Scientist: How does a helical minibinder grip a surface made largely of strands, where acidic, nonpolar and hydroxyl-bearing side chains each need a different partner? The target is a DUF2591 domain-containing protein from Burkholderiaceae: MKVRELICDPLDVWVCRAELEEFNGRRMGHDVIASIKAKLGVDLPYWPSRDWAIGGRIIDRERIAVYWDVDEWVALWRAESSASGTLHARGPIMAGPTALIAAMRCYVASKFGDEVPA

The starting binder has 79 residues: VEEYFTRLRKALYSNPEGHNAFMDLENVYYKARSPEDKALTFFVIQELEKAFNEGKVKEFLAKYGGIIEELVEKVLINN

In silico complex, binder last:
């Protein structure tokens, strides 16, 4: 399944899996880990692609830039200004119908690449 | 021109290095004051599209990276 097509619950599940990969690679806040475990183990609401309180922390931590590109939102992973004054991505670029969806697709791709198991 | 640039920019989402180069080239294109610099920049954009379609963006960057840097310096930095 292409990450650029993920939406709704499948996208949120893969964001949770990406957060678990991040945990294995570095320390994370206890409340974030608890919420991820609750999403995967118990039916508690954890919707990073629909809830700015959750997804916004990921955007901030991962330095994801989002902008409107004519007809859709675009997310650039670890965006930096270039010498020309434009934004350059240091990893995946993803689009989506909302800024959160684009950003969460971008984060999933940063951990797992362009495709994930169905 | 604007429609072409939009289509190419969106196609390049799948290739961040190509997208980064395109963002520089698009900015150069719109800010270039001389017709010669606009024409050269447009030619390089077309070469990027060709390279992207052939899966050769890295070869494009090796060939045209210096030209892109010169255009950025001339048009955007030293204007």
């Amino acid at each position: 399944m292409k990450v650029r097509e993920l939406i709704c619950d499948p996208l949120d599940v893969w964001v949770c899996r990406a957060e678990l990969e991040e945990f294995n690679g570095r320390r994370m806040g206890h409340d974030v880990i608890a919420s991820i475990k609750a999403k995967l183990g118990v039916d508690l609401p954890y919707w990073p692609s629909r809830d700015w309180a959750i997804g916004g922390r990921i955007i901030d931590r991962e330095r994801i830039a989002v902008y409107w590109d004519v007809d859709e939102w675009v997310a650039l992973w670890r965006a930096e200004s270039s010498a020309s004054g434009t934004l350059h991505a240091r990893g995946p670029i993803m689009a989506g119908p909302t800024a959160l969806i684009a950003a969460m697709r971008c984060y999933v791709a940063s951990k797992f690449g362009d495709e994930v198991p169905a | 021109v604007e429609e072409y640039f939009t289509r190419l920019r969106k196609a390049l989402y799948s290739n961040p290095e190509g997208h980064n180069a395109f963002m520089d080239l698009e900015n150069v294109y719109y800010k270039a004051r001389s017709p010669e610099d606009k024409a050269l920049t447009f030619f390089v954009i077309q070469e990027l599209e060709k390279a992207f379609n052939e899966g050769k963006v890295k070869e494009f960057l090796a060939k045209y990276g210096g030209i892109i840097e010169e255009l950025v310096e001339k048009v955007l930095i030293n204007n």

Colleague: Its helix 1 faces the target's acidic D69, D71 and E72. Helix 2 runs from target I93 past H88 to T86, S84 and S82, and helix 4 also reaches S84. Every structure and binding outcome here is computed rather than measured.

Scientist: Binder H19 rests against target I93. What does H19F do?

Colleague: It is predicted to be helpful and becomes the running best. F19 keeps I93 and also reaches target L76, so a nonpolar ring probably suits this patch better.

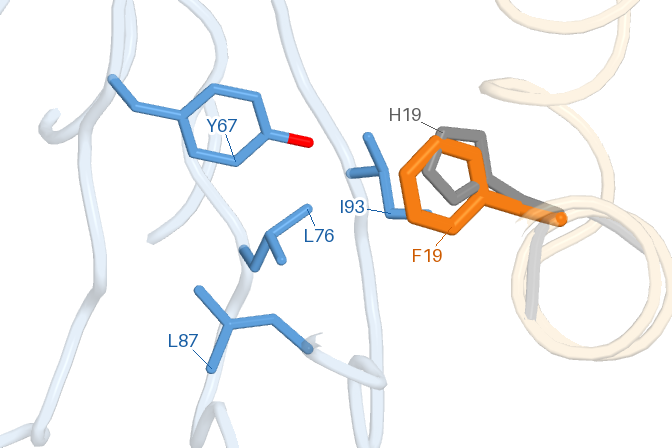
H19F beside target Y67, L76, L87 and I93, with the old side chain gray, the new one orange and target residues blue. Dashes in these pictures mark polar contacts in a single prediction; the text counts only contacts that most of the models share.

Scientist: Binder N20 lies against target H88 and hydrogen-bonds to it and the A89 backbone. What about N20S?

Colleague: This mutant is a much poorer predicted binder. S20 retains the packing and the A89 bond, but its backbone bond to H88 disappears, and binder D24 loses bonds to target S82 and S84. The shorter side chain may seat the helix differently.

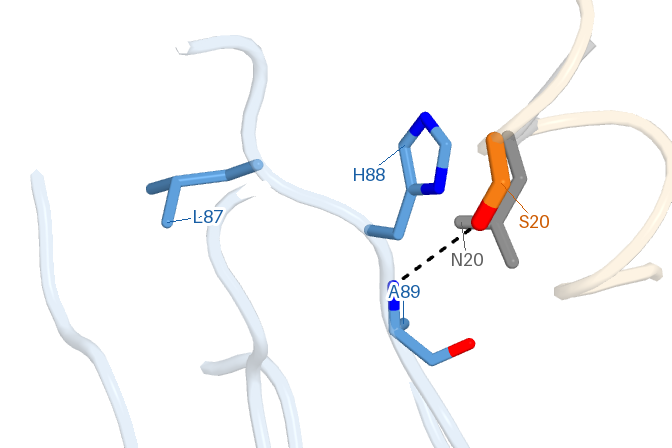
N20S with target L87, H88 and A89.

Scientist: And R9P, where binder R9 forms a salt bridge with target D69?

Colleague: It is expected to reduce affinity. P9 makes no lasting contact, and binder K10 and Y13 also lose their bonds to D69. Proline removes the charge and probably distorts helix 1.

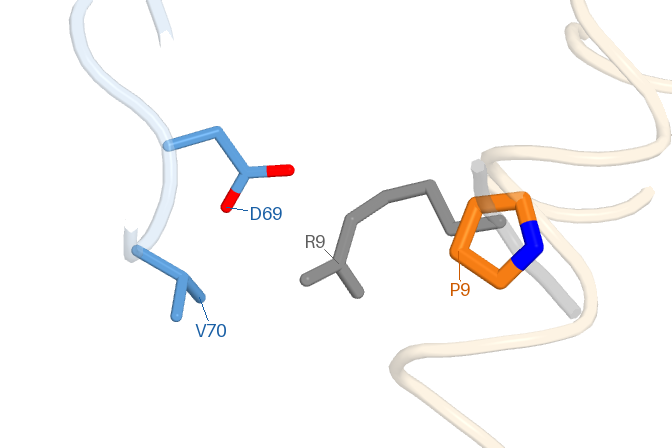
R9P with target D69 and V70.

Scientist: Binder F19 covers target L76 and I93. How does F19L fare?

Colleague: It is predicted to be very harmful. The binder cannot be placed reliably, so contacts offer no explanation. Perhaps leucine lacks the ring's reach.

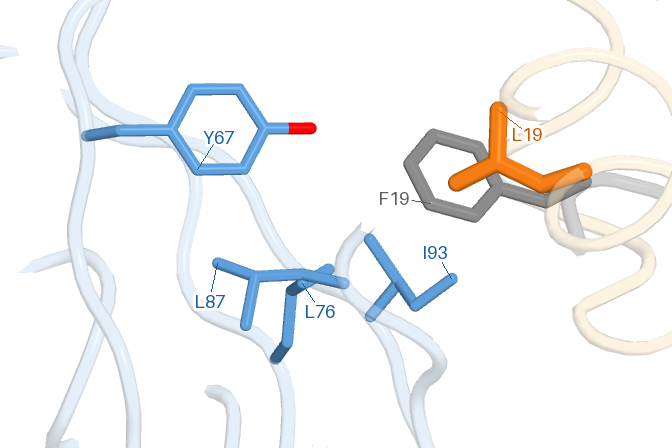
F19L with target Y67, L76, L87 and I93.

Scientist: Binder D24 hydrogen-bonds to target S82, S84, T86 and H88. What happens with D24E?

Colleague: It is expected to enhance affinity and joins H19F in the running best. E24 keeps those partners and also lies against T86 and H88. Nearby contacts shift, with binder N27 gaining a bond to T86 and binder I77 meeting S84. The extra methylene may let the carboxylate reach this polar cluster more comfortably.

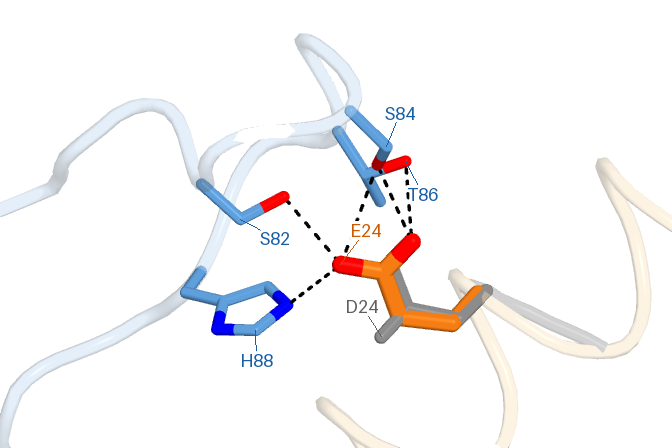
D24E with target S82, S84, T86 and H88.

Scientist: Consider V1D+Y13R. Binder V1 has no stable target contact, while Y13 lies on target V74, I93 and A95.

Colleague: The mutant is a better predicted binder, and both changes enter the running best. R13 keeps I93 and forms salt bridges with target D69 and E72, while D1 stays unengaged. Charge pairing is a plausible reason, though neither change is tested alone.

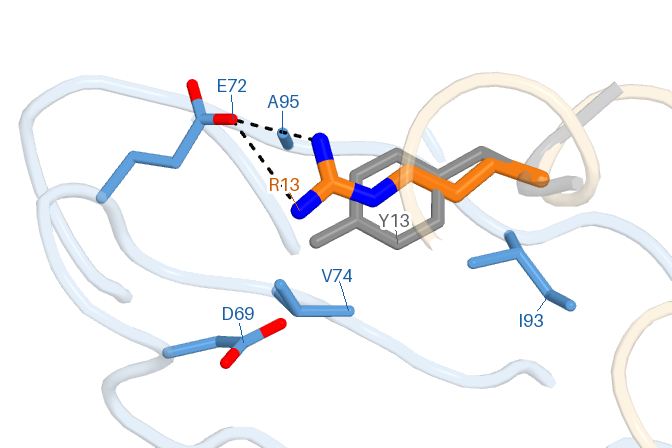
Y13R with target D69, E72, V74, I93 and A95.

Scientist: What of R13V+E24S, which replaces that bridging arginine and the glutamate in the polar cluster?

Colleague: Together they are expected to reduce affinity sharply. V13 touches target I93 and M94 but forms no salt bridges, and S24 bonds only to target S84 and H88. Either loss could be responsible.

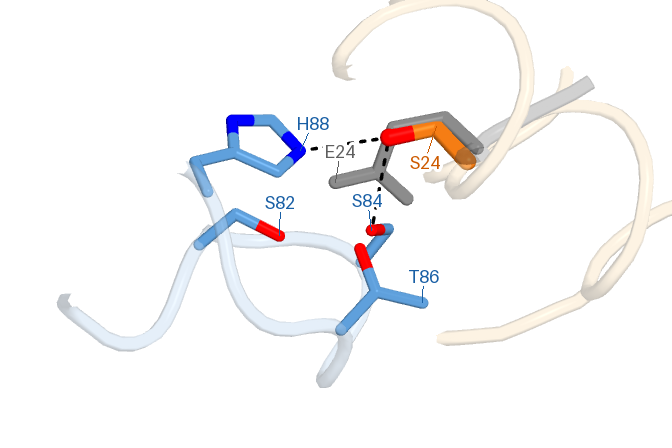
E24S with target S82, S84, T86 and H88.

Scientist: And R9M+E24T? Binder R9 pairs with target D69, and E24 holds the same cluster.

Colleague: That is a far poorer predicted binder, with no dependable placement on the target. Removing charged groups from both helices may be the cause, but their effects cannot be separated.

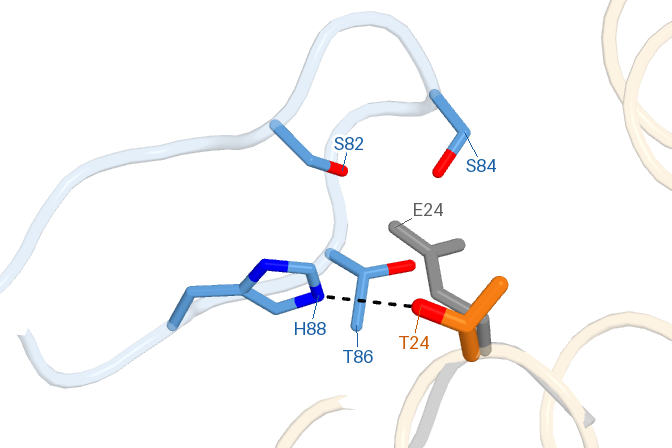
E24T with target S82, S84, T86 and H88.

Scientist: Binder N20 touches target H88 and bonds to the A89 backbone, while N27 bonds to target T86. What does N20H+N27H give?

Colleague: The pair is predicted to be strongly harmful. H20 stays on H88 without the A89 bond, H27 only grazes T86, and binder E24 loses its bond to H88. The bulkier rings may displace helix 2.

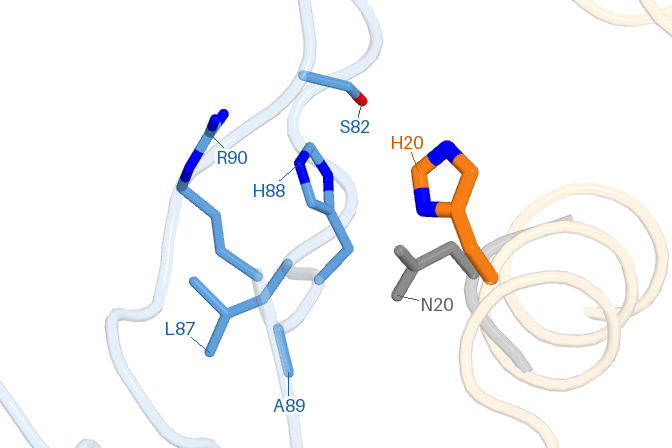
N20H with target S82, L87, H88, A89 and R90.

Scientist: What about E24S alone, at the binder position contacting target S82, S84, T86 and H88?

Colleague: It is expected to reduce affinity greatly, even with R13 intact. S24 bonds only to H88. Serine is uncharged and probably too short to span the cluster.

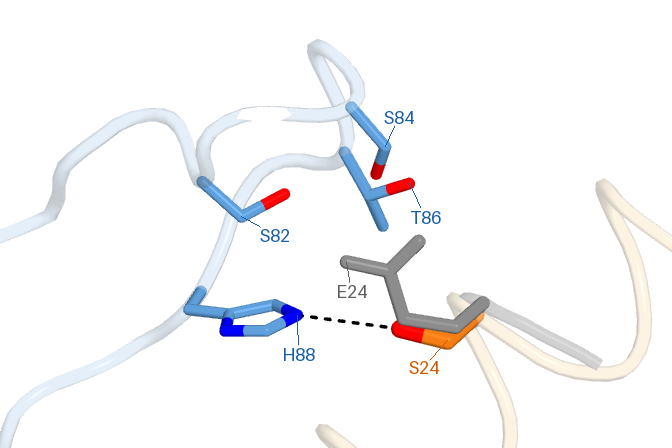
E24S with target S82, S84, T86 and H88.

Scientist: Take K10M+N20S. Binder K10 forms salt bridges with target D71 and E72, and N20 meets target H88 and A89.

Colleague: This is a much poorer predicted binder. M10 merely brushes E72, while S20 keeps asparagine's contacts. The lost charge may matter, but N20S alone is already predicted to be very harmful in an earlier design.

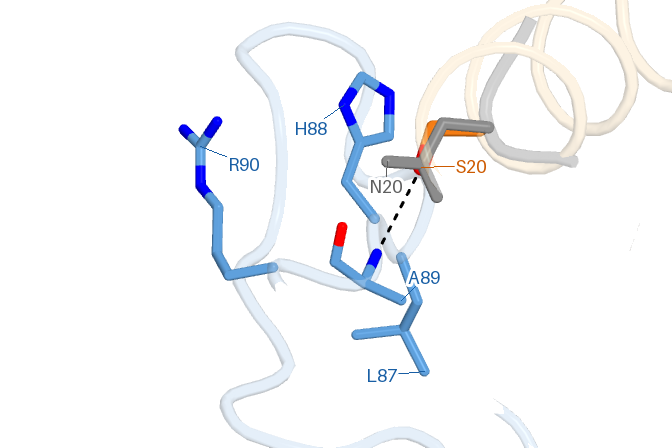
N20S with target L87, H88, A89 and R90.

Scientist: On helix 4, binder I77 sits against target A83 and S84. How does I77L compare?

Colleague: It is predicted to be harmful. L77 keeps S84 but loses A83, suggesting that isoleucine's branching fits this loop better.

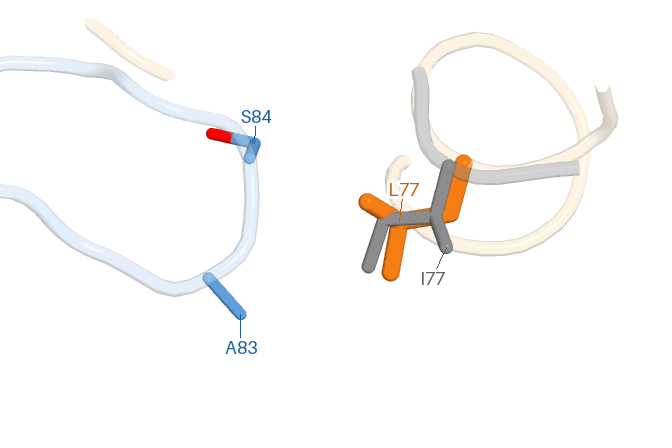
I77L with target A83 and S84.

Scientist: The binder's own L76 leans on target S84. What follows from L76S?

Colleague: A poorer predicted binder. S76 has no persistent contact, and neighboring I77 loses target A83 and S84. Leucine's bulk may hold this end of the helix against the loop.

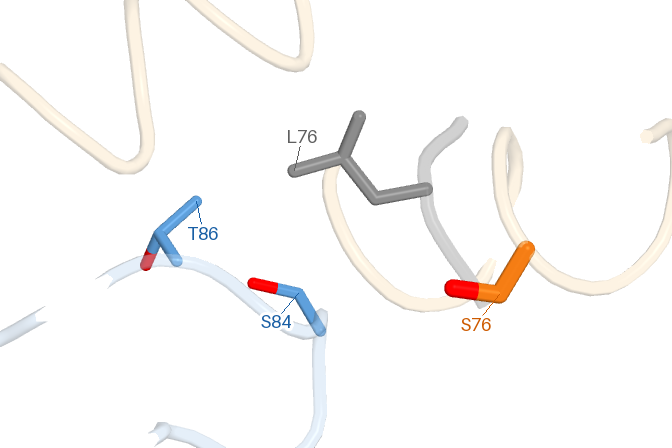
L76S with target S84 and T86.

Scientist: And K10Y+E24N, where binder K10 pairs with target D71 and E72, and E24 bonds across the polar cluster?

Colleague: The combination is predicted to be severely harmful. No trustworthy bound arrangement emerges, so blaming the lost charges is only an inference.

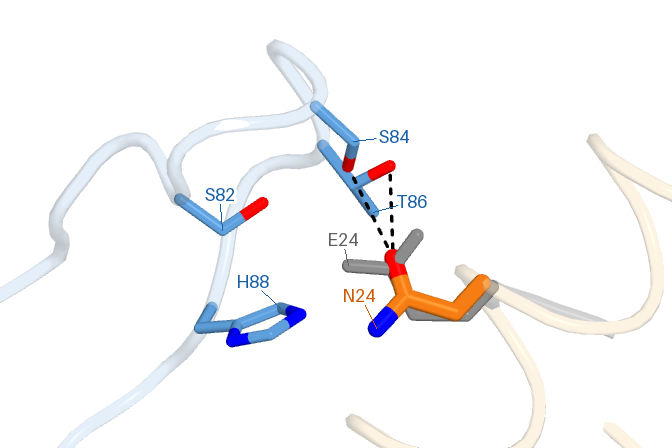
E24N with target S82, S84, T86 and H88.

Scientist: What does K10N alone do at that contact with target D71 and E72?

Colleague: It is expected to reduce affinity. N10 loses those salt bridges and just skims target D69. A short, neutral amide probably cannot stand in for lysine among these acids.

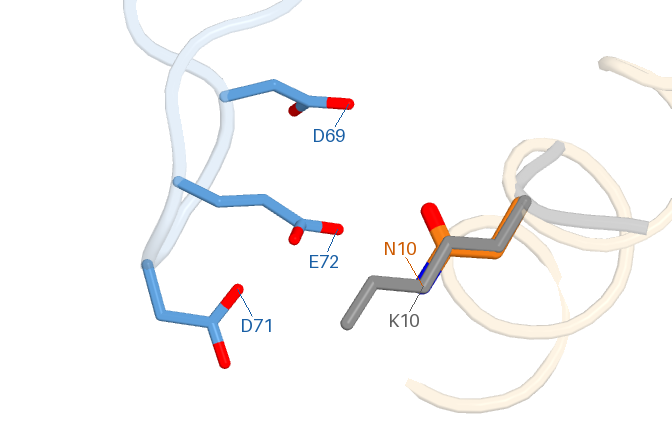
K10N with target D69, D71 and E72.

Scientist: Binder F19 still rests on target L76 and I93. How about F19M?

Colleague: That mutant is a far poorer predicted binder. M19 touches only I93. Taken with histidine and leucine, this suggests that the patch favors a broad, nonpolar ring.

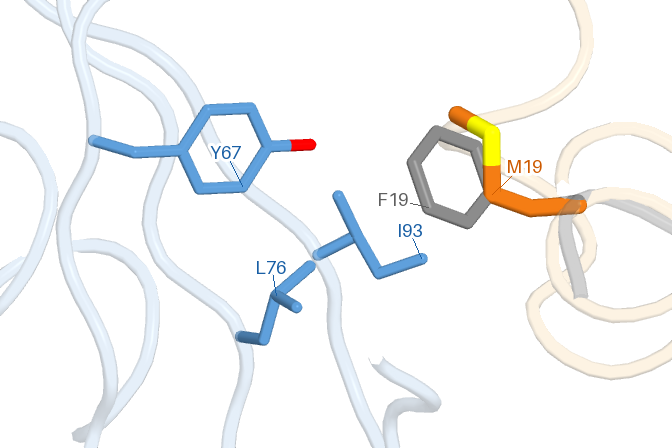
F19M with target Y67, L76 and I93.

Scientist: Which design comes out best overall?

Colleague: The one carrying V1D+Y13R+H19F+D24E. It is a much better predicted binder than the start, and its interface is modelled with confidence: DEEYFTRLRKALRSNPEGFNAFMELENVYYKARSPEDKALTFFVIQELEKAFNEGKVKEFLAKYGGIIEELVEKVLINN

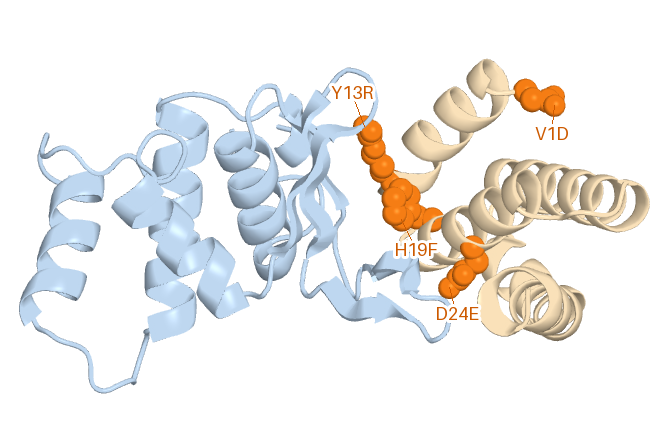
The final complex, with the target pale blue, the binder pale orange and side chains that differ from the start as orange spheres.

Scientist: So what does this target want from a binder?

Colleague: On helix 1, the predictions favor long, positive side chains, R9, K10 and R13, facing target D69, D71 and E72. On helix 2, they favor phenylalanine at 19 over target L76 and I93, asparagine at 20 beside target H88 and A89, and glutamate at 24 spanning target S82, S84, T86 and H88. Binder P16 and N27 add flanking contacts whose separate worth is untested. On helix 4, nonpolar L76 and I77 are favored against the target's A83 and S84 loop.

They argue against proline at binder position 9, neutralizing the positive face of helix 1, and shrinking 76 or reshaping 77. Above all, they disfavor leucine or methionine at 19, serine at 20, and a short, neutral side chain at 24.